A binding site built mostly from helices, with greasy side chains interspersed among acids and bases, poses a double problem: an antibody must cover the hydrophobic patches while accommodating the charges between them. The site here belongs to a putative quinol monooxygenase from Acetobacter sicerae, and the binder is an antibody Fv. All structures and binding outcomes below come from computation, and none has been measured.

The target sequence: MSQIEVVAIVKVKPGKGDEAAAAMKACVVPSRAEATNHAYTPFRDLDAPETLVFIERWESRQALQDHLETSHFKNMAAILEPLLATPIEIHILQPV

The starting Fv: VH: EVQLQQSGPELVKPGASVKISCKASGYLDGITHINWMKQSPEKSLEWIGEINNFFGRTTDNQKFKAKATLTVDKSSSTAYMQLKSLTSEDSAVYYCARANDMYWGQGTSVTVSS VL: DIVLTQSPASLAVSLGQRATISCRASESLLEFGINFLQWYQQKPGQPPKVLIYAASNLFSGVPARFSGSGSGTDFSLNIHPVEEDDIAMYFCQQNLDKRTTFGGGTKLEIK

Here is the predicted structure of the unmutated complex.
Amino acid sequence: MSQIEVVAIVKVKPGKGDEAAAAMKACVVPSRAEATNHAYTPFRDLDAPETLVFIERWESRQALQDHLETSHFKNMAAILEPLLATPIEIHILQPV
Amino acid sequence: EVQLQQSGPELVKPGASVKISCKASGYLDGITHINWMKQSPEKSLEWIGEINNFFGRTTDNQKFKAKATLTVDKSSSTAYMQLKSLTSEDSAVYYCARANDMYWGQGTSVTVSS
Amino acid sequence: DIVLTQSPASLAVSLGQRATISCRASESLLEFGINFLQWYQQKPGQPPKVLIYAASNLFSGVPARFSGSGSGTDFSLNIHPVEEDDIAMYFCQQNLDKRTTFGGGTKLEIK
Repeated sequence: MSQIEVVAIVKVKPGKGDEAAAAMKACVVPSRAEATNHAYTPFRDLDAPETLVFIERWESRQALQDHLETSHFKNMAAILEPLLATPIEIHILQPV
Repeated sequence: EVQLQQSGPELVKPGASVKISCKASGYLDGITHINWMKQSPEKSLEWIGEINNFFGRTTDNQKFKAKATLTVDKSSSTAYMQLKSLTSEDSAVYYCARANDMYWGQGTSVTVSS
Repeated sequence: DIVLTQSPASLAVSLGQRATISCRASESLLEFGINFLQWYQQKPGQPPKVLIYAASNLFSGVPARFSGSGSGTDFSLNIHPVEEDDIAMYFCQQNLDKRTTFGGGTKLEIK
């Protein structure tokens, strides 16, 4: 199986951008420590401060599924959930 | 605010099956797990299992693997737990919870009587 | 499975005093600087309500007289000052691995 790129788009309620960013940042080190992770970085949209984005690389779709079951991901997701304005968009990508 | 609404109490006979629903209000298509717990009278809470609502993947407590089946209907934002082959040992209050169990449903009482 | 042992099983405390409830884990709950332990309150006929997450973080809307402390395997929930509204069952929960477990509970009563 080939590596996959993942883009996750996190749109939060007005005024919740900093809180969401802090939760996402706290998940970086433990996620990068997963053996199957090759990149895991949160970003904030320069023009939309309540839009945050993860750019990730994983060994496989199974690796992403395993990541979603980790305690550090579940901790972040639980903190983010009441902050969300819309459902998280997840795009699982390959090169074109 | 996220609220979880469970289906109402069930009074059933031994050997029957019951399907408990857990419907979330508000926005719910995020990446989260829905956990199910059993609380018998005078017993602590027991984890039954969880279902990931993005991939549909379940992780079951082996104790309940033959008893409980977890599903989710994404279109209605409703999780389900089916309990089968009911006995008096299954009489309990059953809870669903989400967001690392920070939000709990109101509970569904199941009473199995002959 | 990670076993959580709570003590005491029941506790009677005078109004205005301090209640301390202990939870000990059979293995460390600390990973990457996060303790994966929660505290819940459950009143009769109600679902559990989260009080503390990640050992020491007060959940939104929970009164500041509740606090959590500890790390690794030894954790405490403190209630000070104890009020009438605090009569309930209290239990800890770990969510470190995929298989969550609960403590046996502590009943708090007013003396």

Numbering runs sequentially along each chain rather than by an antibody scheme. Each round makes replacements in the parent, the best design so far, and is judged against it.

Round 1 tries heavy-chain T32R/F54M. T32 only grazes target E81, while F54 rests on target I90. Predicted binding is reduced. The arginine just brushes target I88 and I90, and the methionine leaves I90 for a glancing contact with L68. Heavy-chain I31 also loses I90, so poorer coverage of this hydrophobic spot is a plausible cause.

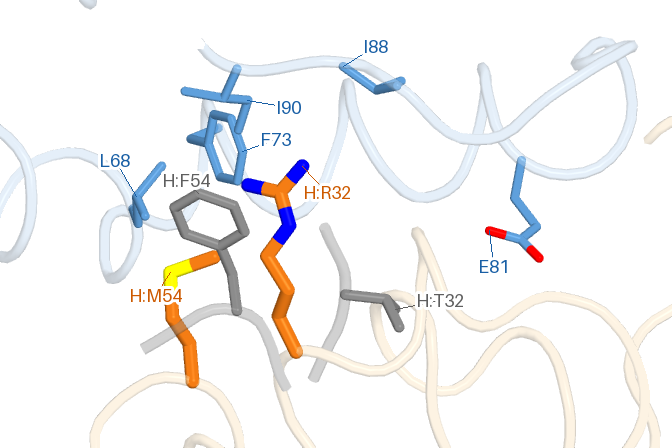
Heavy-chain T32R/F54M near target L68, E81, I88 and I90, with old side chains gray, new ones orange and target residues blue. Dashes in these pictures mark polar contacts in a single prediction; some don't hold up in repeat predictions, and the text doesn't count them.

Round 2 combines heavy-chain Y27H/E50D/F55Y with light-chain K98Y. On the heavy chain, Y27 skims target L84, E50 forms a salt bridge with target K74, and F55 covers target L64, Q65 and L68. Light-chain K98 lies against target E69. Predicted binding is sharply reduced, and the complex can no longer be modelled with confidence. The shorter aspartate may fall short of K74, but no single replacement can be blamed.

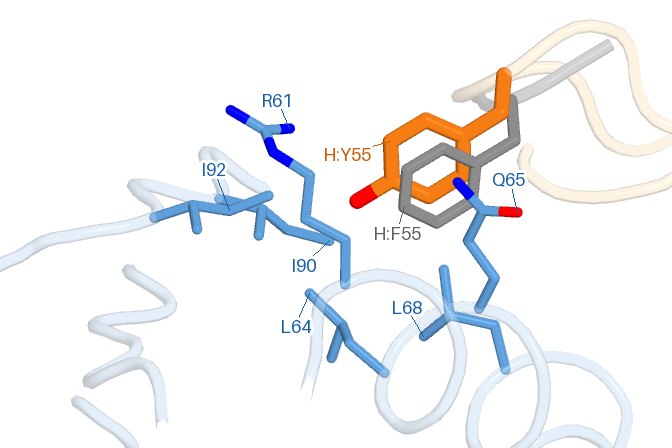
Heavy-chain F55Y among target L64, Q65, L68, I90 and I92.

Round 3 makes heavy-chain E50K alone. The glutamate pairs with target K74 but also sits near the like charge of target E69. Predicted binding is greatly reduced, again without a reliable pose. A lysine here would trade the salt bridge for repulsion from K74, which apparently outweighs any attraction to E69.

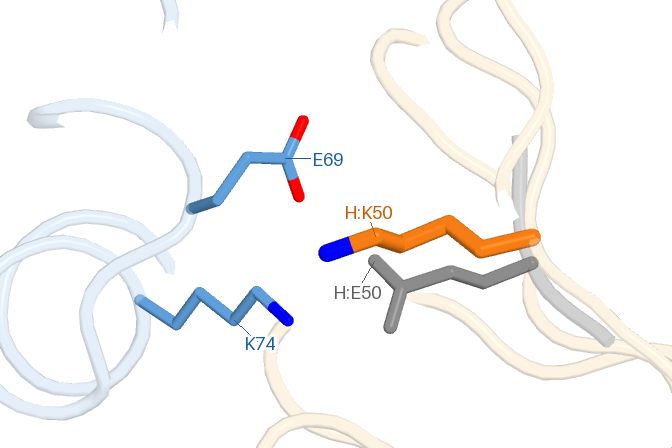
Heavy-chain E50K, laid onto the parent's pose, beside target E69 and K74.

Round 4 tests light-chain N95A, at a residue whose backbone hydrogen-bonds to target S71. Predicted binding is improved, and this design becomes the parent. The alanine hardly reaches S71, but partners change around target E69, which gives up hydrogen bonds to heavy-chain H33 and N52 and gains salt bridges with heavy-chain R57 and light-chain K98. The benefit may be indirect, with a smaller side chain letting the interface settle differently.

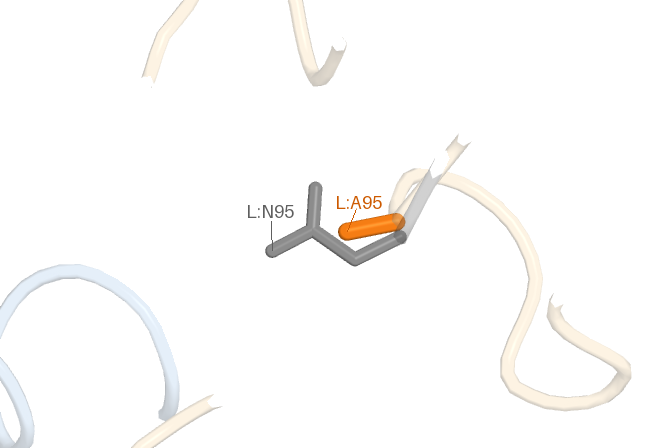
Light-chain N95A, with no target residue close enough to be drawn.

Round 5 pairs heavy-chain N52L with light-chain F36Y. N52 now only brushes target L68, and F36 lies on target S71 and H72. The pair improves predicted binding, and both replacements are carried forward. The leucine packs against L68, while the tyrosine keeps the old ring's contacts and extends to target N75. Either could help, since leucine suits a nonpolar neighbor and a hydroxyl suits a polar one.

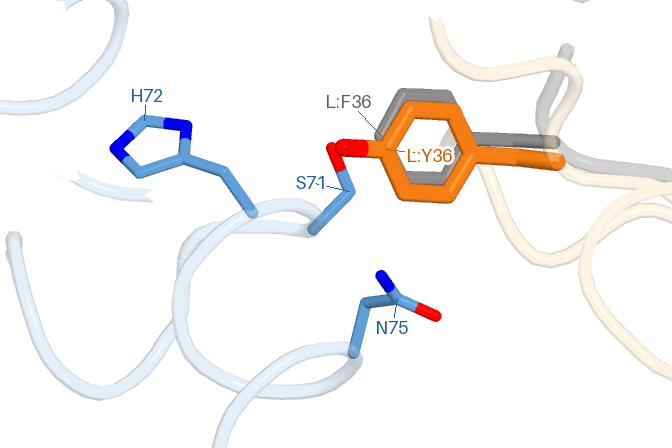
Light-chain F36Y against target S71, H72 and N75.

Round 6 brings heavy-chain E50G/F55L and light-chain F32L/Y36E. Heavy-chain E50 holds target K74, and F55 covers target Q65 and L68. Light-chain F32 sits on target V29, P30 and A33, and Y36 on target S71, H72 and N75. Predicted binding is reduced by a wide margin. The salt bridge disappears, heavy-chain L55 retains only Q65, and light-chain L32 merely skims its patch. Light-chain E36 hydrogen-bonds to S71, which seems poor compensation for so much lost packing.

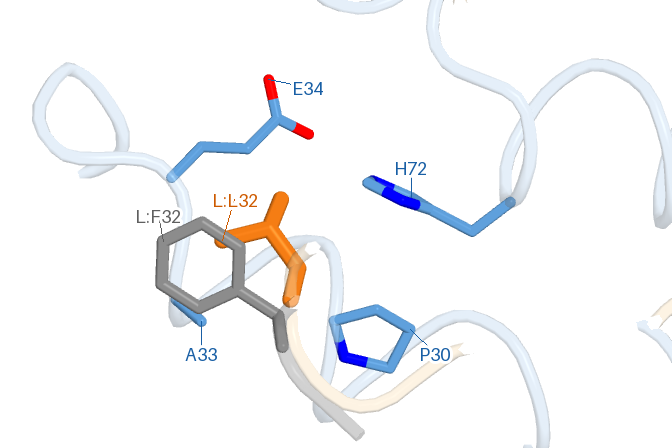
Light-chain F32L near target P30, A33, E34 and H72, with the parent laid onto the new pose.

Round 7 tries heavy-chain E50Q with light-chain F32L, changing the partner of target K74 and the ring over target V29, P30 and A33. Here predicted binding is reduced. The glutamine keeps a hydrogen bond to K74 but has no charge, and the leucine packs only on P30. Both look like weaker versions of the original contacts, though their effects cannot be separated.

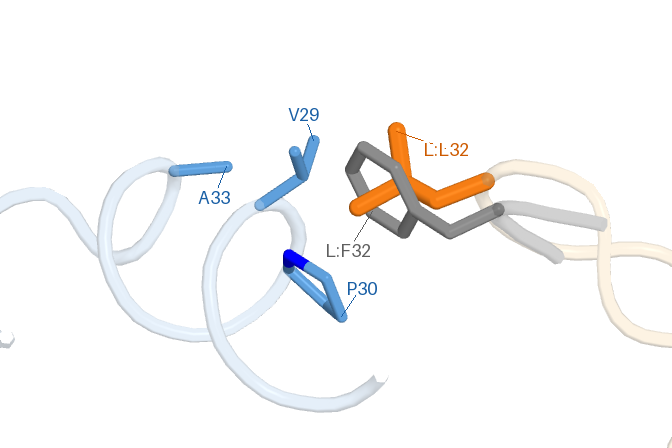
Light-chain F32L beside target V29, P30 and A33.

Round 8 makes heavy-chain N100G, at a CDR-H3 residue that leans on target K74. The result is a large reduction in predicted binding. Glycine loses K74 and only grazes target A78, and new contacts elsewhere with target F73 and E81 do not make up for it. Removing the side chain probably leaves a gap and may loosen the loop.

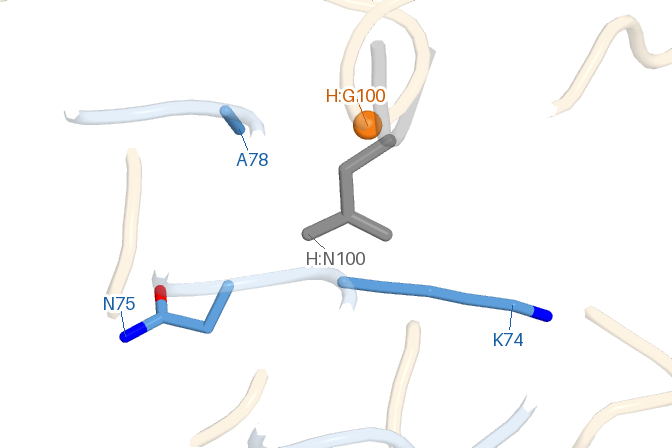
Heavy-chain N100G near target K74, N75 and A78.

Round 9 joins heavy-chain F54M/A99E/N100S to light-chain Y53F. In that order, the parent's residues touch target I92, A78, K74 and I79. Predicted binding is strongly reduced, and no dependable pose emerges. One suspect is the glutamate, which puts bulk and negative charge into a small space near target E81, but the other replacements may contribute too.

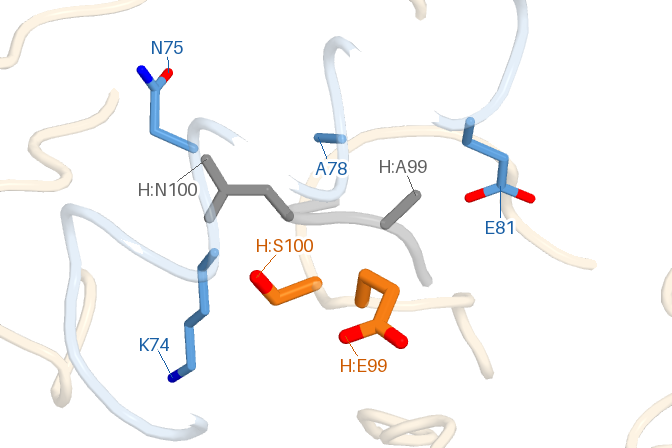
Heavy-chain A99E/N100S, laid onto the parent's pose, near target K74, N75, A78 and E81.

Round 10 takes heavy-chain F55Y by itself, altering the ring on target Q65 and L68. Predicted binding is essentially unchanged, and the parent stays. The tyrosine packs on Q65 but no longer on L68. An added hydroxyl appears tolerable, which suggests this replacement was not the main trouble in round 2.

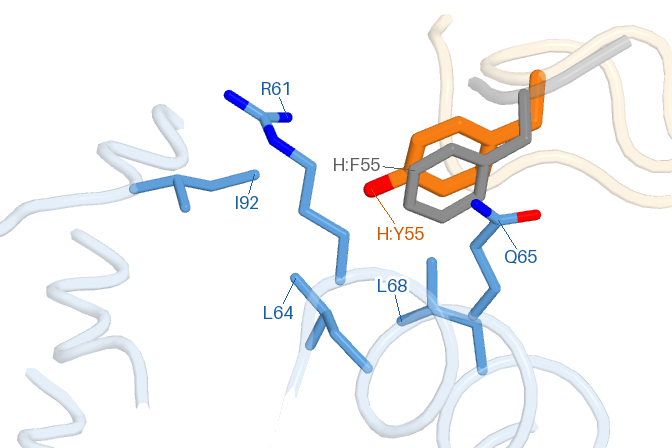
Heavy-chain F55Y among target R61, L64, Q65, L68 and I92.

Round 11 introduces heavy-chain Y27K/T32I/N53V/R57K. Y27 rests on target P87, R57 hydrogen-bonds to target Q65, and neither T32 nor N53 has a steady contact. With these, predicted binding is improved, and the whole set passes into the new parent. Heavy-chain I32 now packs on target F73, as does H33, while I31 lets go of F73 and I90. On the same chain, K57 lies against target Q65, L52 spreads onto Q65 and E69, and K27 and V53 make no lasting contact. Better hydrophobic packing around F73 is a reasonable explanation, although no replacement is tested alone.

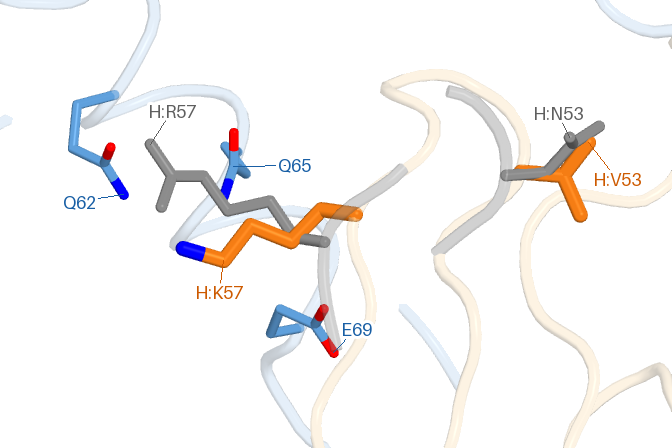
Heavy-chain R57K/N53V near target Q62, Q65 and E69.

Round 12 tests heavy-chain H33Y/F54L/N100L with light-chain F32Y. H33 hydrogen-bonds to the backbone of target L68 and packs on L68, F73 and K74. F54 touches target I90, N100 touches target K74, and light-chain F32 covers target V29, P30 and A33. Predicted binding comes out reduced. Both tyrosines preserve the old contacts, but heavy-chain L54 scarcely reaches I90, L100 shifts to target N75, and I32 loses F73. The leucines therefore seem likelier causes than the tyrosines.

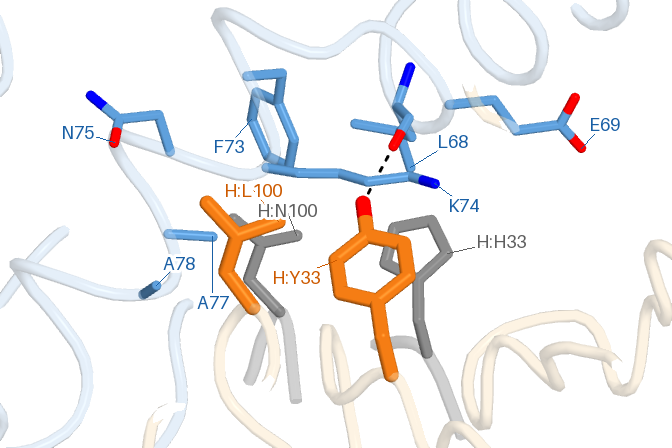
Heavy-chain H33Y/N100L among target L68, E69, F73, K74, N75 and A78.

Round 13 makes heavy-chain D29G/F55N. D29 grazes target P87, whereas F55 now spans target L64, Q65, L68 and I92. These replacements reduce predicted binding. The glycine still brushes P87, but the asparagine exchanges all that packing for a hydrogen bond to Q65, and heavy-chain H33 and F54 lose contacts too. A small polar amide is probably a poor cover for this largely hydrophobic patch.

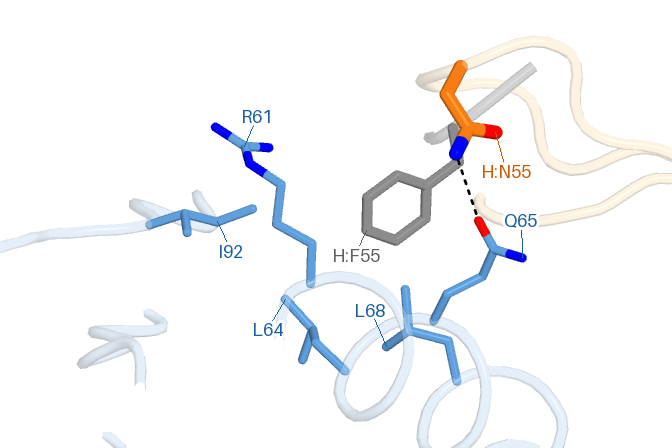
Heavy-chain F55N facing target L64, Q65, L68 and I92.

Round 14 repeats heavy-chain D29G/F55N and adds light-chain F32G/A95V. F32 is the ring on target V29, P30 and A33, and A95 lies just within reach of target S71. Predicted binding is severely reduced. Light-chain G32 has no steady contact, V95 still only skims S71, and heavy-chain N55 hardly touches target Q65. Uncovering a second hydrophobic patch likely explains the steeper decline.

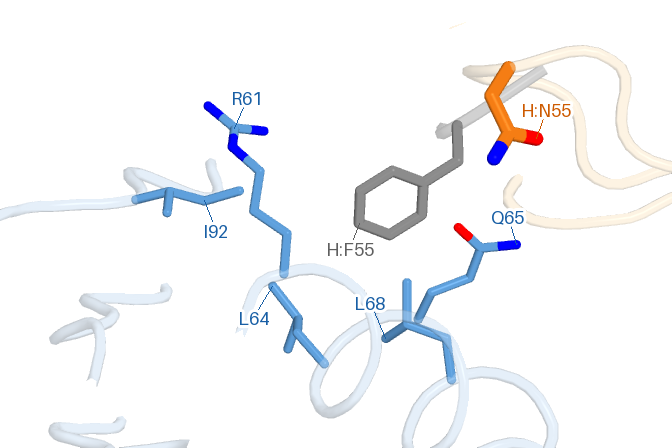
Heavy-chain F55N near target R61, L64, Q65, L68 and I92.

Round 15 tries heavy-chain N100D, at the asparagine resting on target K74. Predicted binding is greatly reduced. The aspartate still packs on K74, so the contacts do not explain the loss. No salt bridge appears, and partly burying an unpaired charge could be costly.

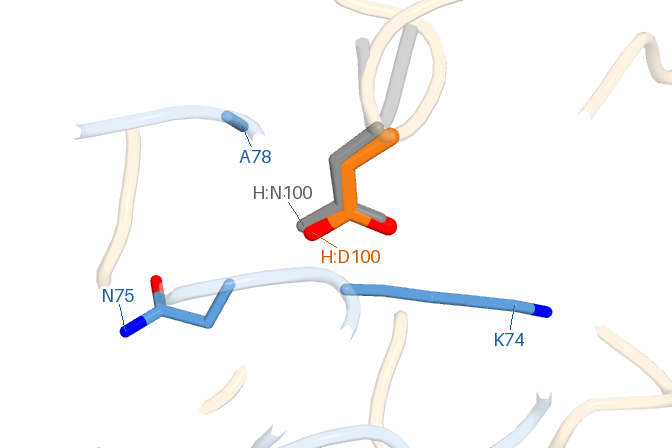
Heavy-chain N100D beside target K74, N75 and A78.

The best design overall comes from round 11, carrying heavy-chain Y27K/T32I/N52L/N53V/R57K and light-chain F36Y/N95A. Its interface is modelled with confidence, and its predicted binding is much improved over the start.

Its sequence: VH: EVQLQQSGPELVKPGASVKISCKASGKLDGIIHINWMKQSPEKSLEWIGEILVFFGKTTDNQKFKAKATLTVDKSSSTAYMQLKSLTSEDSAVYYCARANDMYWGQGTSVTVSS VL: DIVLTQSPASLAVSLGQRATISCRASESLLEFGINYLQWYQQKPGQPPKVLIYAASNLFSGVPARFSGSGSGTDFSLNIHPVEEDDIAMYFCQQALDKRTTFGGGTKLEIK

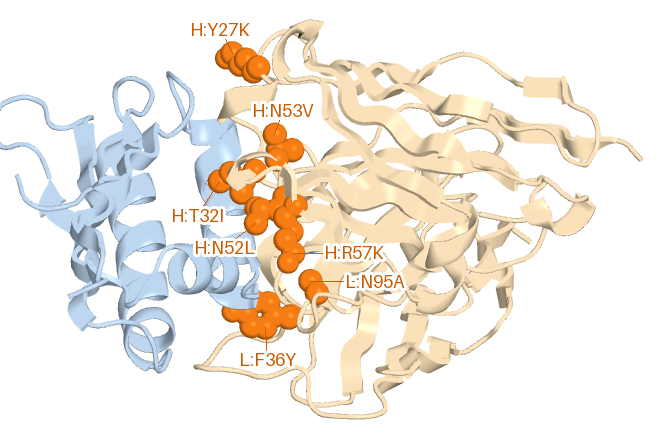
The final complex, with the target pale blue, the binder pale orange and side chains that differ from the start as orange spheres.

For this target, the predictions favor broad hydrophobic coverage around a well-placed salt bridge. Aromatic rings suit heavy-chain 54 over target I90, heavy-chain 55 over target L64, L68 and I92, and light-chain 32 over target V29, P30 and A33. Heavy-chain I32, H33 and L52 fill in around target F73 and L68, and light-chain Y36 meets the polar S71, H72 and N75 of the target, though each is assessed only alongside other replacements. Alanine is preferred to asparagine at light-chain 95.

At target K74, the predictions favor glutamate at heavy-chain 50 and neutral asparagine at heavy-chain 100. The salt bridge from heavy-chain R98 to target E81 is also present in the best design, but is never tested. They disfavor shrinking the aromatic anchors, reversing the charge at heavy-chain 50, and putting glycine or aspartate at heavy-chain 100, even with a lysine so close by.